The target was a bacterial acetyltransferase of the GNAT family.

Target sequence: MIQQNENGFSYLKGADILGEITFVPLASEQQIIADHTYVSPAARGQGIAKQLLDALAAYARENQVKIVPQCSYVQSMFDRHAEKYRDVIAGN

Starting nanobody, numbered sequentially along the chain rather than by an antibody scheme: EVKLVESGGGLVQPGGSLRLSCAASGSGSNLHAMGWYRQTPGKQRDLVADILRSGAAAYGDSVKGRFTISRDNTKNTVYLQMNSLKPEDTAVYYCYGQHDVGEDYWGQGTQVTVSS

Predicted starting complex, target first:
Amino acid sequence: MIQQNENGFSYLKGADILGEITFVPLASEQQIIADHTYVSPAARGQGIAKQLLDALAAYARENQVKIVPQCSYVQSMFDRHAEKYRDVIAGN
Amino acid sequence: EVKLVESGGGLVQPGGSLRLSCAASGSGSNLHAMGWYRQTPGKQRDLVADILRSGAAAYGDSVKGRFTISRDNTKNTVYLQMNSLKPEDTAVYYCYGQHDVGEDYWGQGTQVTVSS
């Protein structure tokens, strides 16, 4: 299950963290910088990174902020699925 | 590139303890996640424990309550305290690190043998 942290989201299985996406707020710019996406090698192939990014996108929509994709995974997903994320990509 | 160097493996009797260390060095060695996996011959690597820069940790089911992972972010080093060791803990233990998904780093492995 996905749990929100102060500056990110964690994918949990019981007490175990299987993945995490983190951000750095830029409140004066109405932006957040997606700086890291972690997925445990033991949990690869289960769509965890995508679920974490989707949670971050939902957070951005709810809080009316845009995402600066510093993390290479987030950059790749924004490039490949621009139509899904267009409303939350910074700089548009 | 990041280089991971393990130390602390060896031979120990059942019920004994060992402490593993792994230091990350090189460009980009401030890793978001660090941890330990283990492998016995003919099997896949299994999670032993990992720990995020924040201190949040996860453990494999078979080691919960016996092993403790910790890290020193100023030294880019992760530690595994292994207590109440059992023969089934015998394996090659690999240090592991990750910046972002898809940027994984692995150590060379250190042998831990639990036998009388």
């Amino acid at each position: 299950m996905i749990q929100q942290n102060e500056n990110g989201f964690s994918y949990l299985k019981g007490a175990d963290i299987l993945g995490e996406i983190t951000f750095v707020p830029l409140a004066s710019e109405q932006q957040i910088i997606a700086d890291h996406t972690y997925v445990s090698p033991a949990a690869r192939g289960q769509g965890i990174a995508k679920q974490l990014l989707d949670a971050l996108a939902a957070y951005a929509r709810e809080n009316q902020v845009k995402i600066v994709p510093q993390c290479s995974y987030v950059q790749s997903m924004f490039d490949r699925h621009a139509e899904k994320y267009r409303d939350v990509i910074a700089g548009n | 590139e990041v280089k991971l160097v393990e130390s602390g493996g060896g031979l120990v009797q059942p019920g004994g303890s060992l402490r593993l260390s792994c230091a990350a060095s090189g460009s980009g060695s401030n890793l978001h996640a660090m941890g330990w996996y283990r492998q016995t011959p003919g099997k896949q690597r299994d999670l032993v424990a990992d720990i995020l820069r924040s201190g949040a940790a996860a453990y494999g089911d078979s080691v919960k309550g016996r092993f403790t992972i910790s890290r020193d972010n100023t030294k880019n080093t992760v530690y595994l305290q292994m207590n109440s060791l059992k023969p089934e803990d015998t394996a090659v233990y690999y240090c592991y690190g990750q910046h972002d998904v898809g940027e994984d780093y692995w150590g060379q492995g250190t042998q831990v043998t639990v036998s009388s």

All structures and binding effects described here were computed, and none was measured.

The first variant changed the nanobody's aspartate 100 to serine, in CDR3, and computed binding held steady. Asp100 had hydrogen-bonded to the target's His36 and Thr37 backbone and rested against its Cys71. Serine kept only the backbone bond, while the neighboring Val101 gained contact with target Tyr38. The carboxylate appeared dispensable, but the starting design was retained.

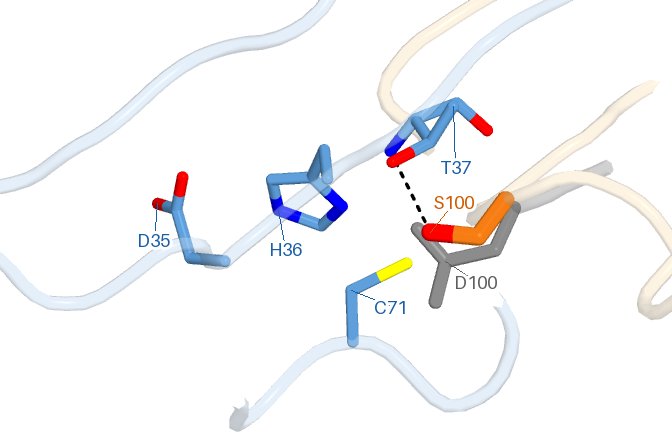
Aspartate 100 to serine near target His36, Thr37 and Cys71, with the old side chain gray, the new one orange and target residues blue. These views use one predicted model apiece and draw its polar contacts as dashes; the description keeps to bonds found in a majority of the models.

Mutating histidine 32 to valine in CDR1 and alanine 58 to lysine in CDR2 left computed binding about the same. Valine still touched the target's His36 and Tyr38 but could not hydrogen-bond to its Glu20. Lysine lay against target Asp16, which lost its salt bridge to the nanobody's Lys64, so the added charge brought no new ion pair. Neither mutation was kept.

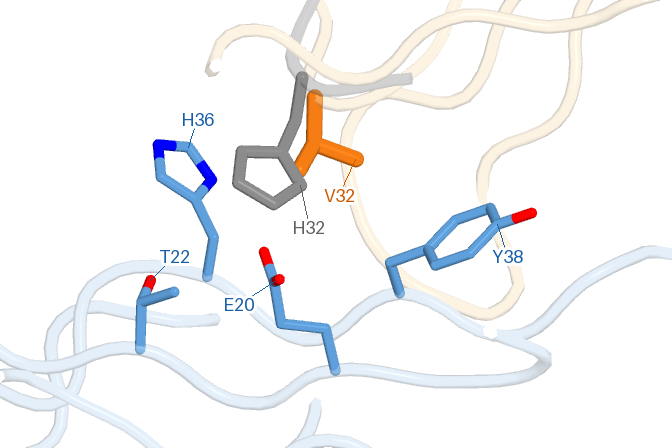
Histidine 32 to valine, with target Glu20, Thr22, His36 and Tyr38.

When aspartate 100 to serine was paired with aspartate 104 to tryptophan, also in CDR3, computed binding went down sharply, and no reliable complex was predicted. Since the serine alone had been tolerated, suspicion fell on the tryptophan, which could not replace the salt bridge from Asp104 to the target's Arg44.

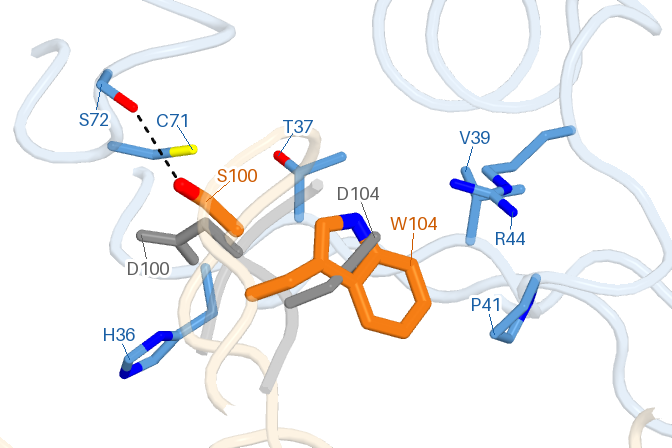
Aspartate 100 to serine and aspartate 104 to tryptophan, with target His36, Thr37, Arg44 and Cys71.

Histidine 99 to serine with aspartate 104 to threonine also sent computed binding far down, leaving the nanobody's placement uncertain. His99, in CDR3, had only grazed the target's His36 and Thr37. Removing the charge opposite target Arg44 was again a plausible cause, although the two mutations were not separated.

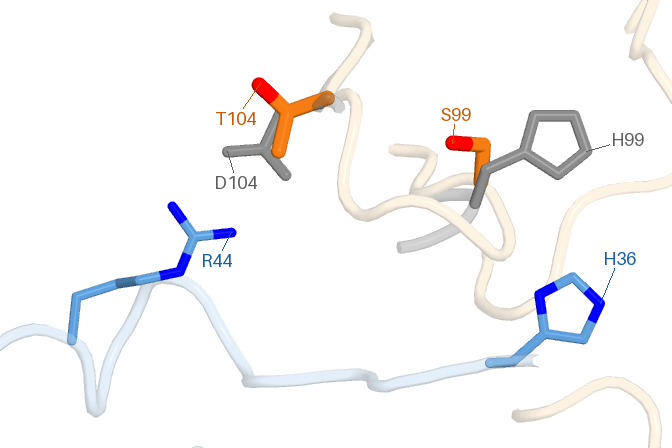
Histidine 99 to serine and aspartate 104 to threonine, overlaid on the earlier design's pose, with target His36 and Arg44.

Computed binding went down with leucine 52 to tryptophan, and the binding mode became unclear. This CDR2 leucine had nestled against Ile17, Glu20 and Tyr38 on the target's strands, where a rigid double ring probably had too little room.

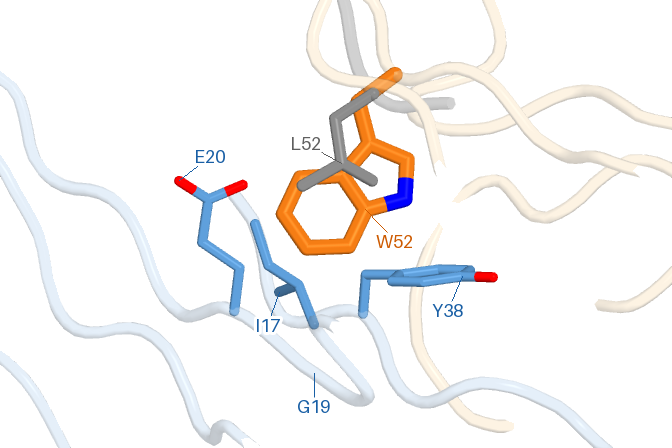
Leucine 52 to tryptophan, with target Ile17, Glu20 and Tyr38.

With histidine 99 to lysine, computed binding went up greatly. The lysine only brushed the target's His36, so its own contacts did not explain the gain. New ones appeared elsewhere: framework Leu47 met target Ala42, Asp50 hydrogen-bonded to target Ser40, and Ala57 formed a backbone-to-backbone bond with target Ile17. The nanobody may have settled differently as a whole. This became the best design so far.

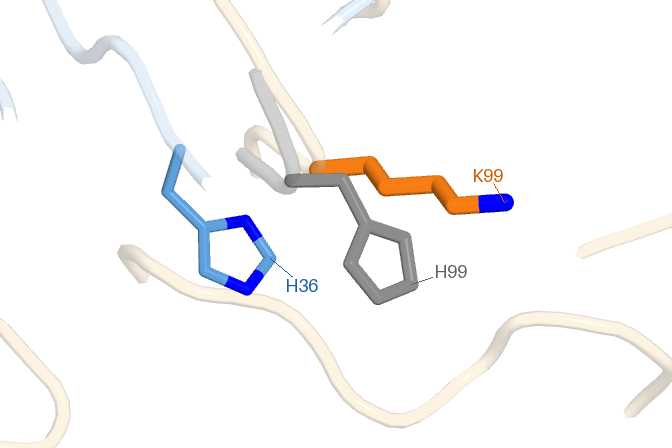
Histidine 99 to lysine, beside target His36.

The next variant combined leucine 52 to tyrosine with lysine 99 to aspartate. Computed binding dropped steeply, with no dependable structure for the complex. A ring may again have crowded the site by target Ile17 and Tyr38, but the newly added positive charge had also been reversed, and either could have been responsible.

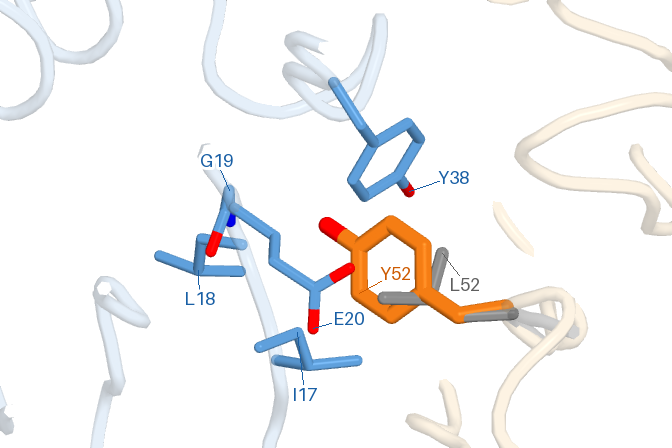
Leucine 52 to tyrosine, overlaid on the earlier design's pose, with target Ile17, Glu20 and Tyr38.

Tyrosine 96 to aspartate, together with aspartate 100 to alanine, drove computed binding far down and left the docking unresolved. Tyr96, at the base of CDR3, had lain against the target's Pro41, a nonpolar contact poorly suited to a carboxylate. Alanine, unlike the tolerated serine, had no side-chain group for hydrogen bonding to target Thr37. Both losses may have mattered.

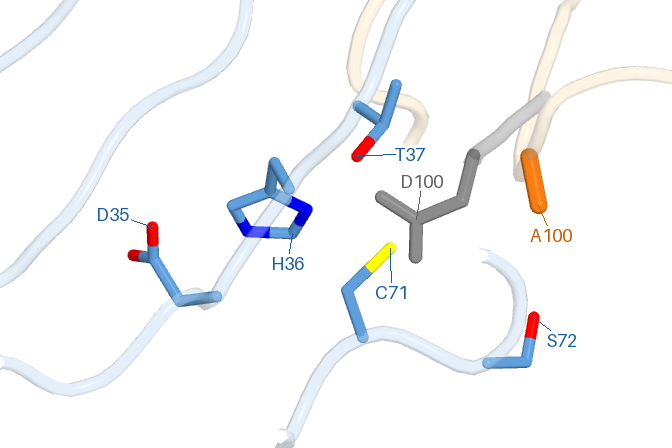
Aspartate 100 to alanine, with target His36, Thr37 and Cys71.

Computed binding likewise fell heavily for alanine 57 to tyrosine with valine 101 to serine, and no convincing arrangement emerged. Both original residues had made backbone bonds to target strands, Ala57 to Ile17 and Val101 to Thr37. Val101 had also covered the target's Thr37, Val39 and Tyr73. A small polar serine would fill that patch poorly, though the bulky tyrosine could have contributed.

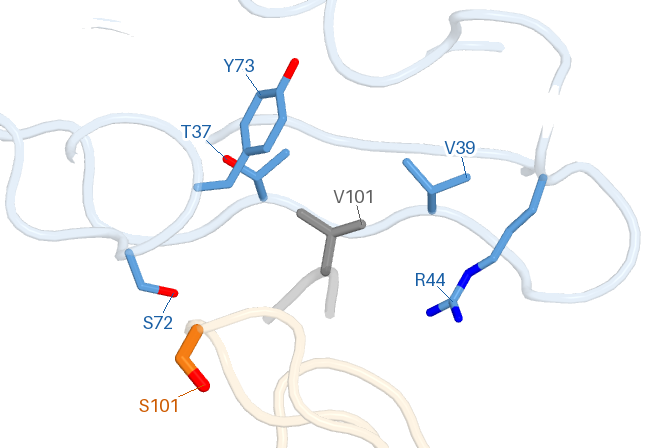
Valine 101 to serine, overlaid on the earlier design's pose, with target Thr37, Val39 and Tyr73.

Changing histidine 32 to phenylalanine and aspartate 50 to glutamate made computed binding go up. Phenylalanine gave up the hydrogen bond to the target's Glu20 but spread across its Glu20, Thr22, His36 and Tyr38. The longer Glu50, in CDR2, kept the bonds to target Tyr38 and Ser40 and also pressed against that serine. Broader packing seemed to outweigh the lost bond and a lost contact between Asp100 and target Cys71. Both mutations were carried forward.

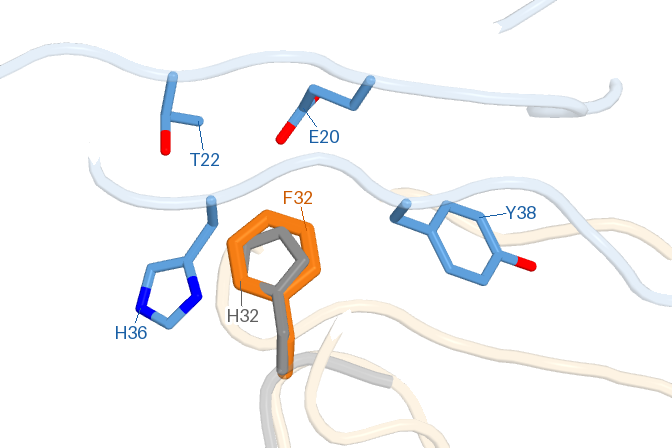
Histidine 32 to phenylalanine, with target Glu20, Thr22, His36 and Tyr38.

Computed binding rose again with leucine 52 to isoleucine and alanine 58 to leucine. Isoleucine kept the same target neighbors, Ile17, Glu20 and Tyr38, while Leu58 reached beyond the target's Asp16 and Ile17 to its Leu18. Asp100 regained contact with target Cys71, and Tyr59 lost a backbone bond to target Asp16. The added hydrophobic coverage may have helped, though neither mutation was tested alone. The pair joined the best design so far.

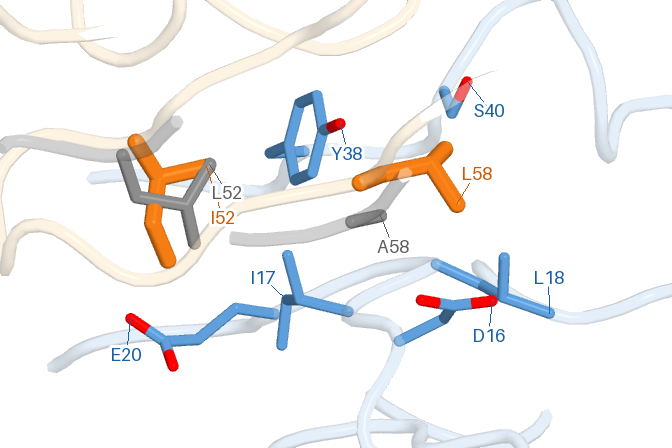
Leucine 52 to isoleucine and alanine 58 to leucine, with target Asp16, Ile17, Leu18, Glu20 and Tyr38.

Aspartate 100 to asparagine produced no clear change in computed binding and was not adopted. The amide kept the bond to the target's Thr37 backbone and the contact with its Cys71, but not the bond to its His36. Ala57 and Leu58 also lost interactions with target Ile17. As with serine, a negative charge seemed unnecessary here.

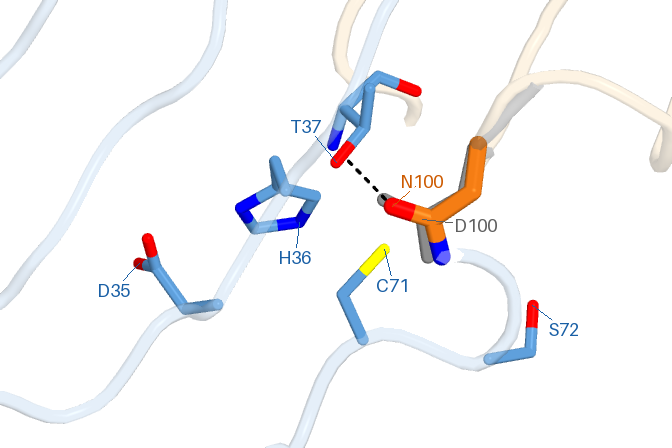
Aspartate 100 to asparagine, with target His36, Thr37 and Cys71.

Reverting glutamate 50 to aspartate and leucine 58 to alanine lowered computed binding. The hydrogen bonds from position 50 survived, and Tyr59 recovered its bond to target Asp16, but the shorter side chains no longer packed against target Ser40 and Leu18, respectively. This suggested that the extra reach was useful at one or both positions, and the longer residues stayed.

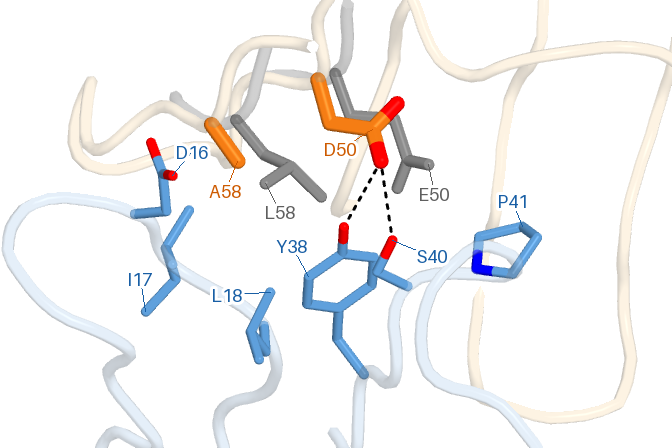
Glutamate 50 to aspartate and leucine 58 to alanine, with target Asp16, Leu18, Tyr38 and Ser40.

For tyrosine 59 to tryptophan, in CDR2, computed binding was essentially unchanged. Either residue only skimmed the target's Asp16, so the larger ring apparently had little to engage. Ile52 lost contact with target Glu20, and the tyrosine was retained.

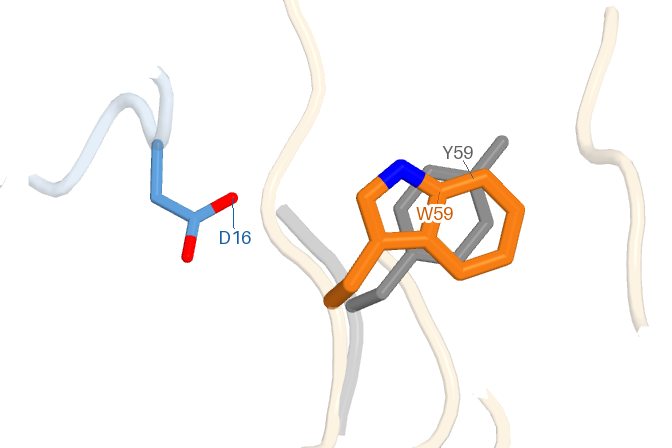
Tyrosine 59 to tryptophan, beside target Asp16.

Serine 29 to alanine left computed binding level too, and was set aside. This CDR1 position made no consistent contact with the target before or after, which probably made its hydroxyl unimportant.

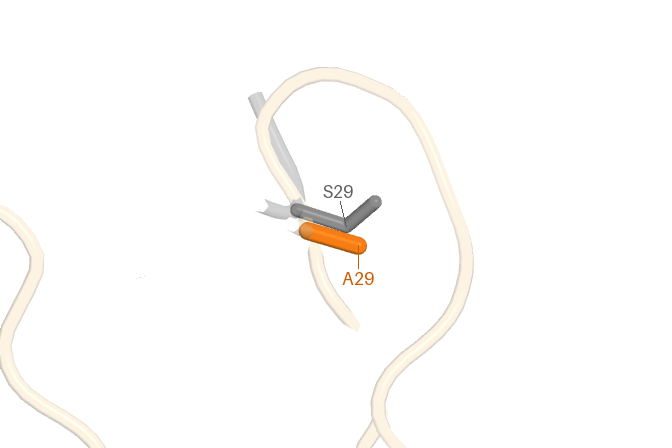
Serine 29 to alanine, with no target residue close enough to be drawn.

Combining leucine 58 to aspartate with aspartate 100 to glutamate brought computed binding down severely, and the complex could not be modelled with confidence. Asp58 would replace hydrophobic contact with target Ile17 and Leu18 with a negative charge beside target Asp16. Glu100 might also have been too long to preserve the bond to target Thr37. Their separate effects remained unknown.

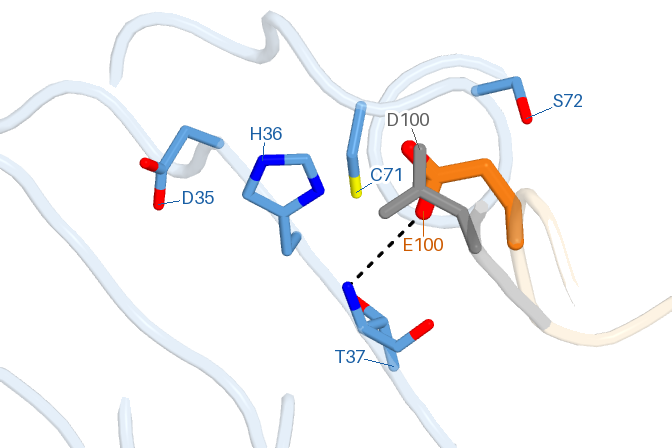
Aspartate 100 to glutamate, with target His36, Thr37 and Cys71.

With alanine 57 to threonine and aspartate 100 to asparagine, computed binding went up, and both were kept. Thr57 preserved the backbone bond to target Ile17, and Asn100 matched aspartate's contacts with target His36, Thr37 and Cys71, so these contacts did not account for the gain. Because asparagine alone had made no clear difference, the benefit probably came from threonine or the combination. Threonine favors extended backbones and may have steadied the pairing with the target strand.

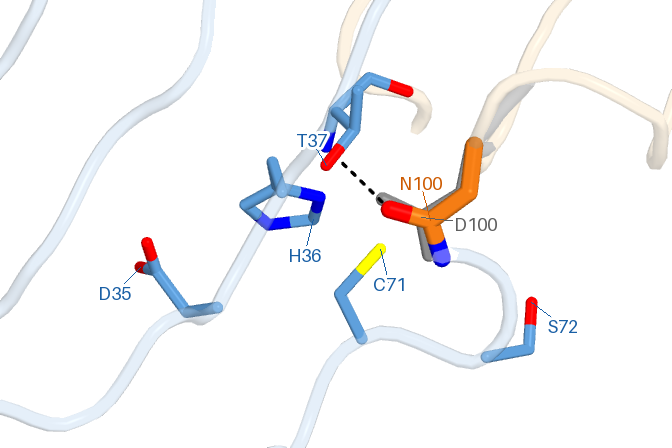
Aspartate 100 to asparagine, with target Asp35, His36, Thr37, Cys71 and Ser72.

That variant was the best overall, with a confidently modelled interface and computed binding far above that of the starting nanobody. It carried Phe32, Glu50, Ile52, Thr57, Leu58, Lys99 and Asn100.

Final sequence: EVKLVESGGGLVQPGGSLRLSCAASGSGSNLFAMGWYRQTPGKQRDLVAEIIRSGATLYGDSVKGRFTISRDNTKNTVYLQMNSLKPEDTAVYYCYGQKNVGEDYWGQGTQVTVSS

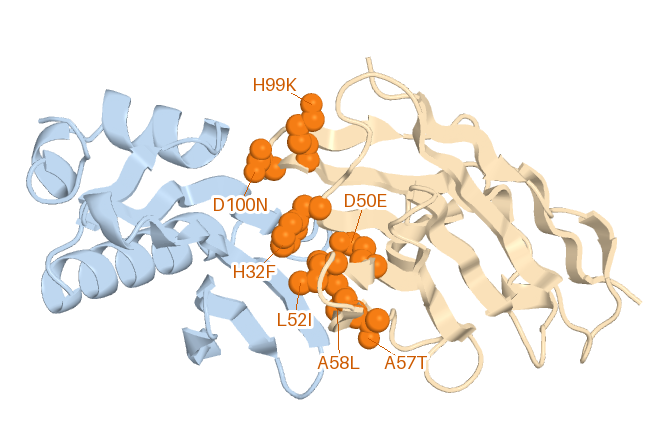
The final complex, with the target pale blue, the nanobody pale orange and side chains that differ from the start as orange spheres.

The predictions favored a binder that covered the target's strands around Ile17 and Tyr38 and paired with their backbones through positions 57 and 101. The preferred nanobody had an aromatic ring at 32, a branched aliphatic residue at 52, threonine at 57 and leucine at 58 reaching target Leu18. It also had glutamate at 50 bonding to target Tyr38 and Ser40, and a small polar residue at 100 for the backbone of target Thr37. Lysine at 99 gave the largest computed gain, despite little direct contact.

The predictions also favored keeping the nanobody's Tyr96 against target Pro41, Val101 on the patch by target Val39 and Tyr73, and Asp104 opposite target Arg44, although the evidence came from paired mutations. They argued against large rings at 52 and, less certainly, against tyrosine at 57, acidic residues at 58, 96 or 99, and alanine or glutamate at 100.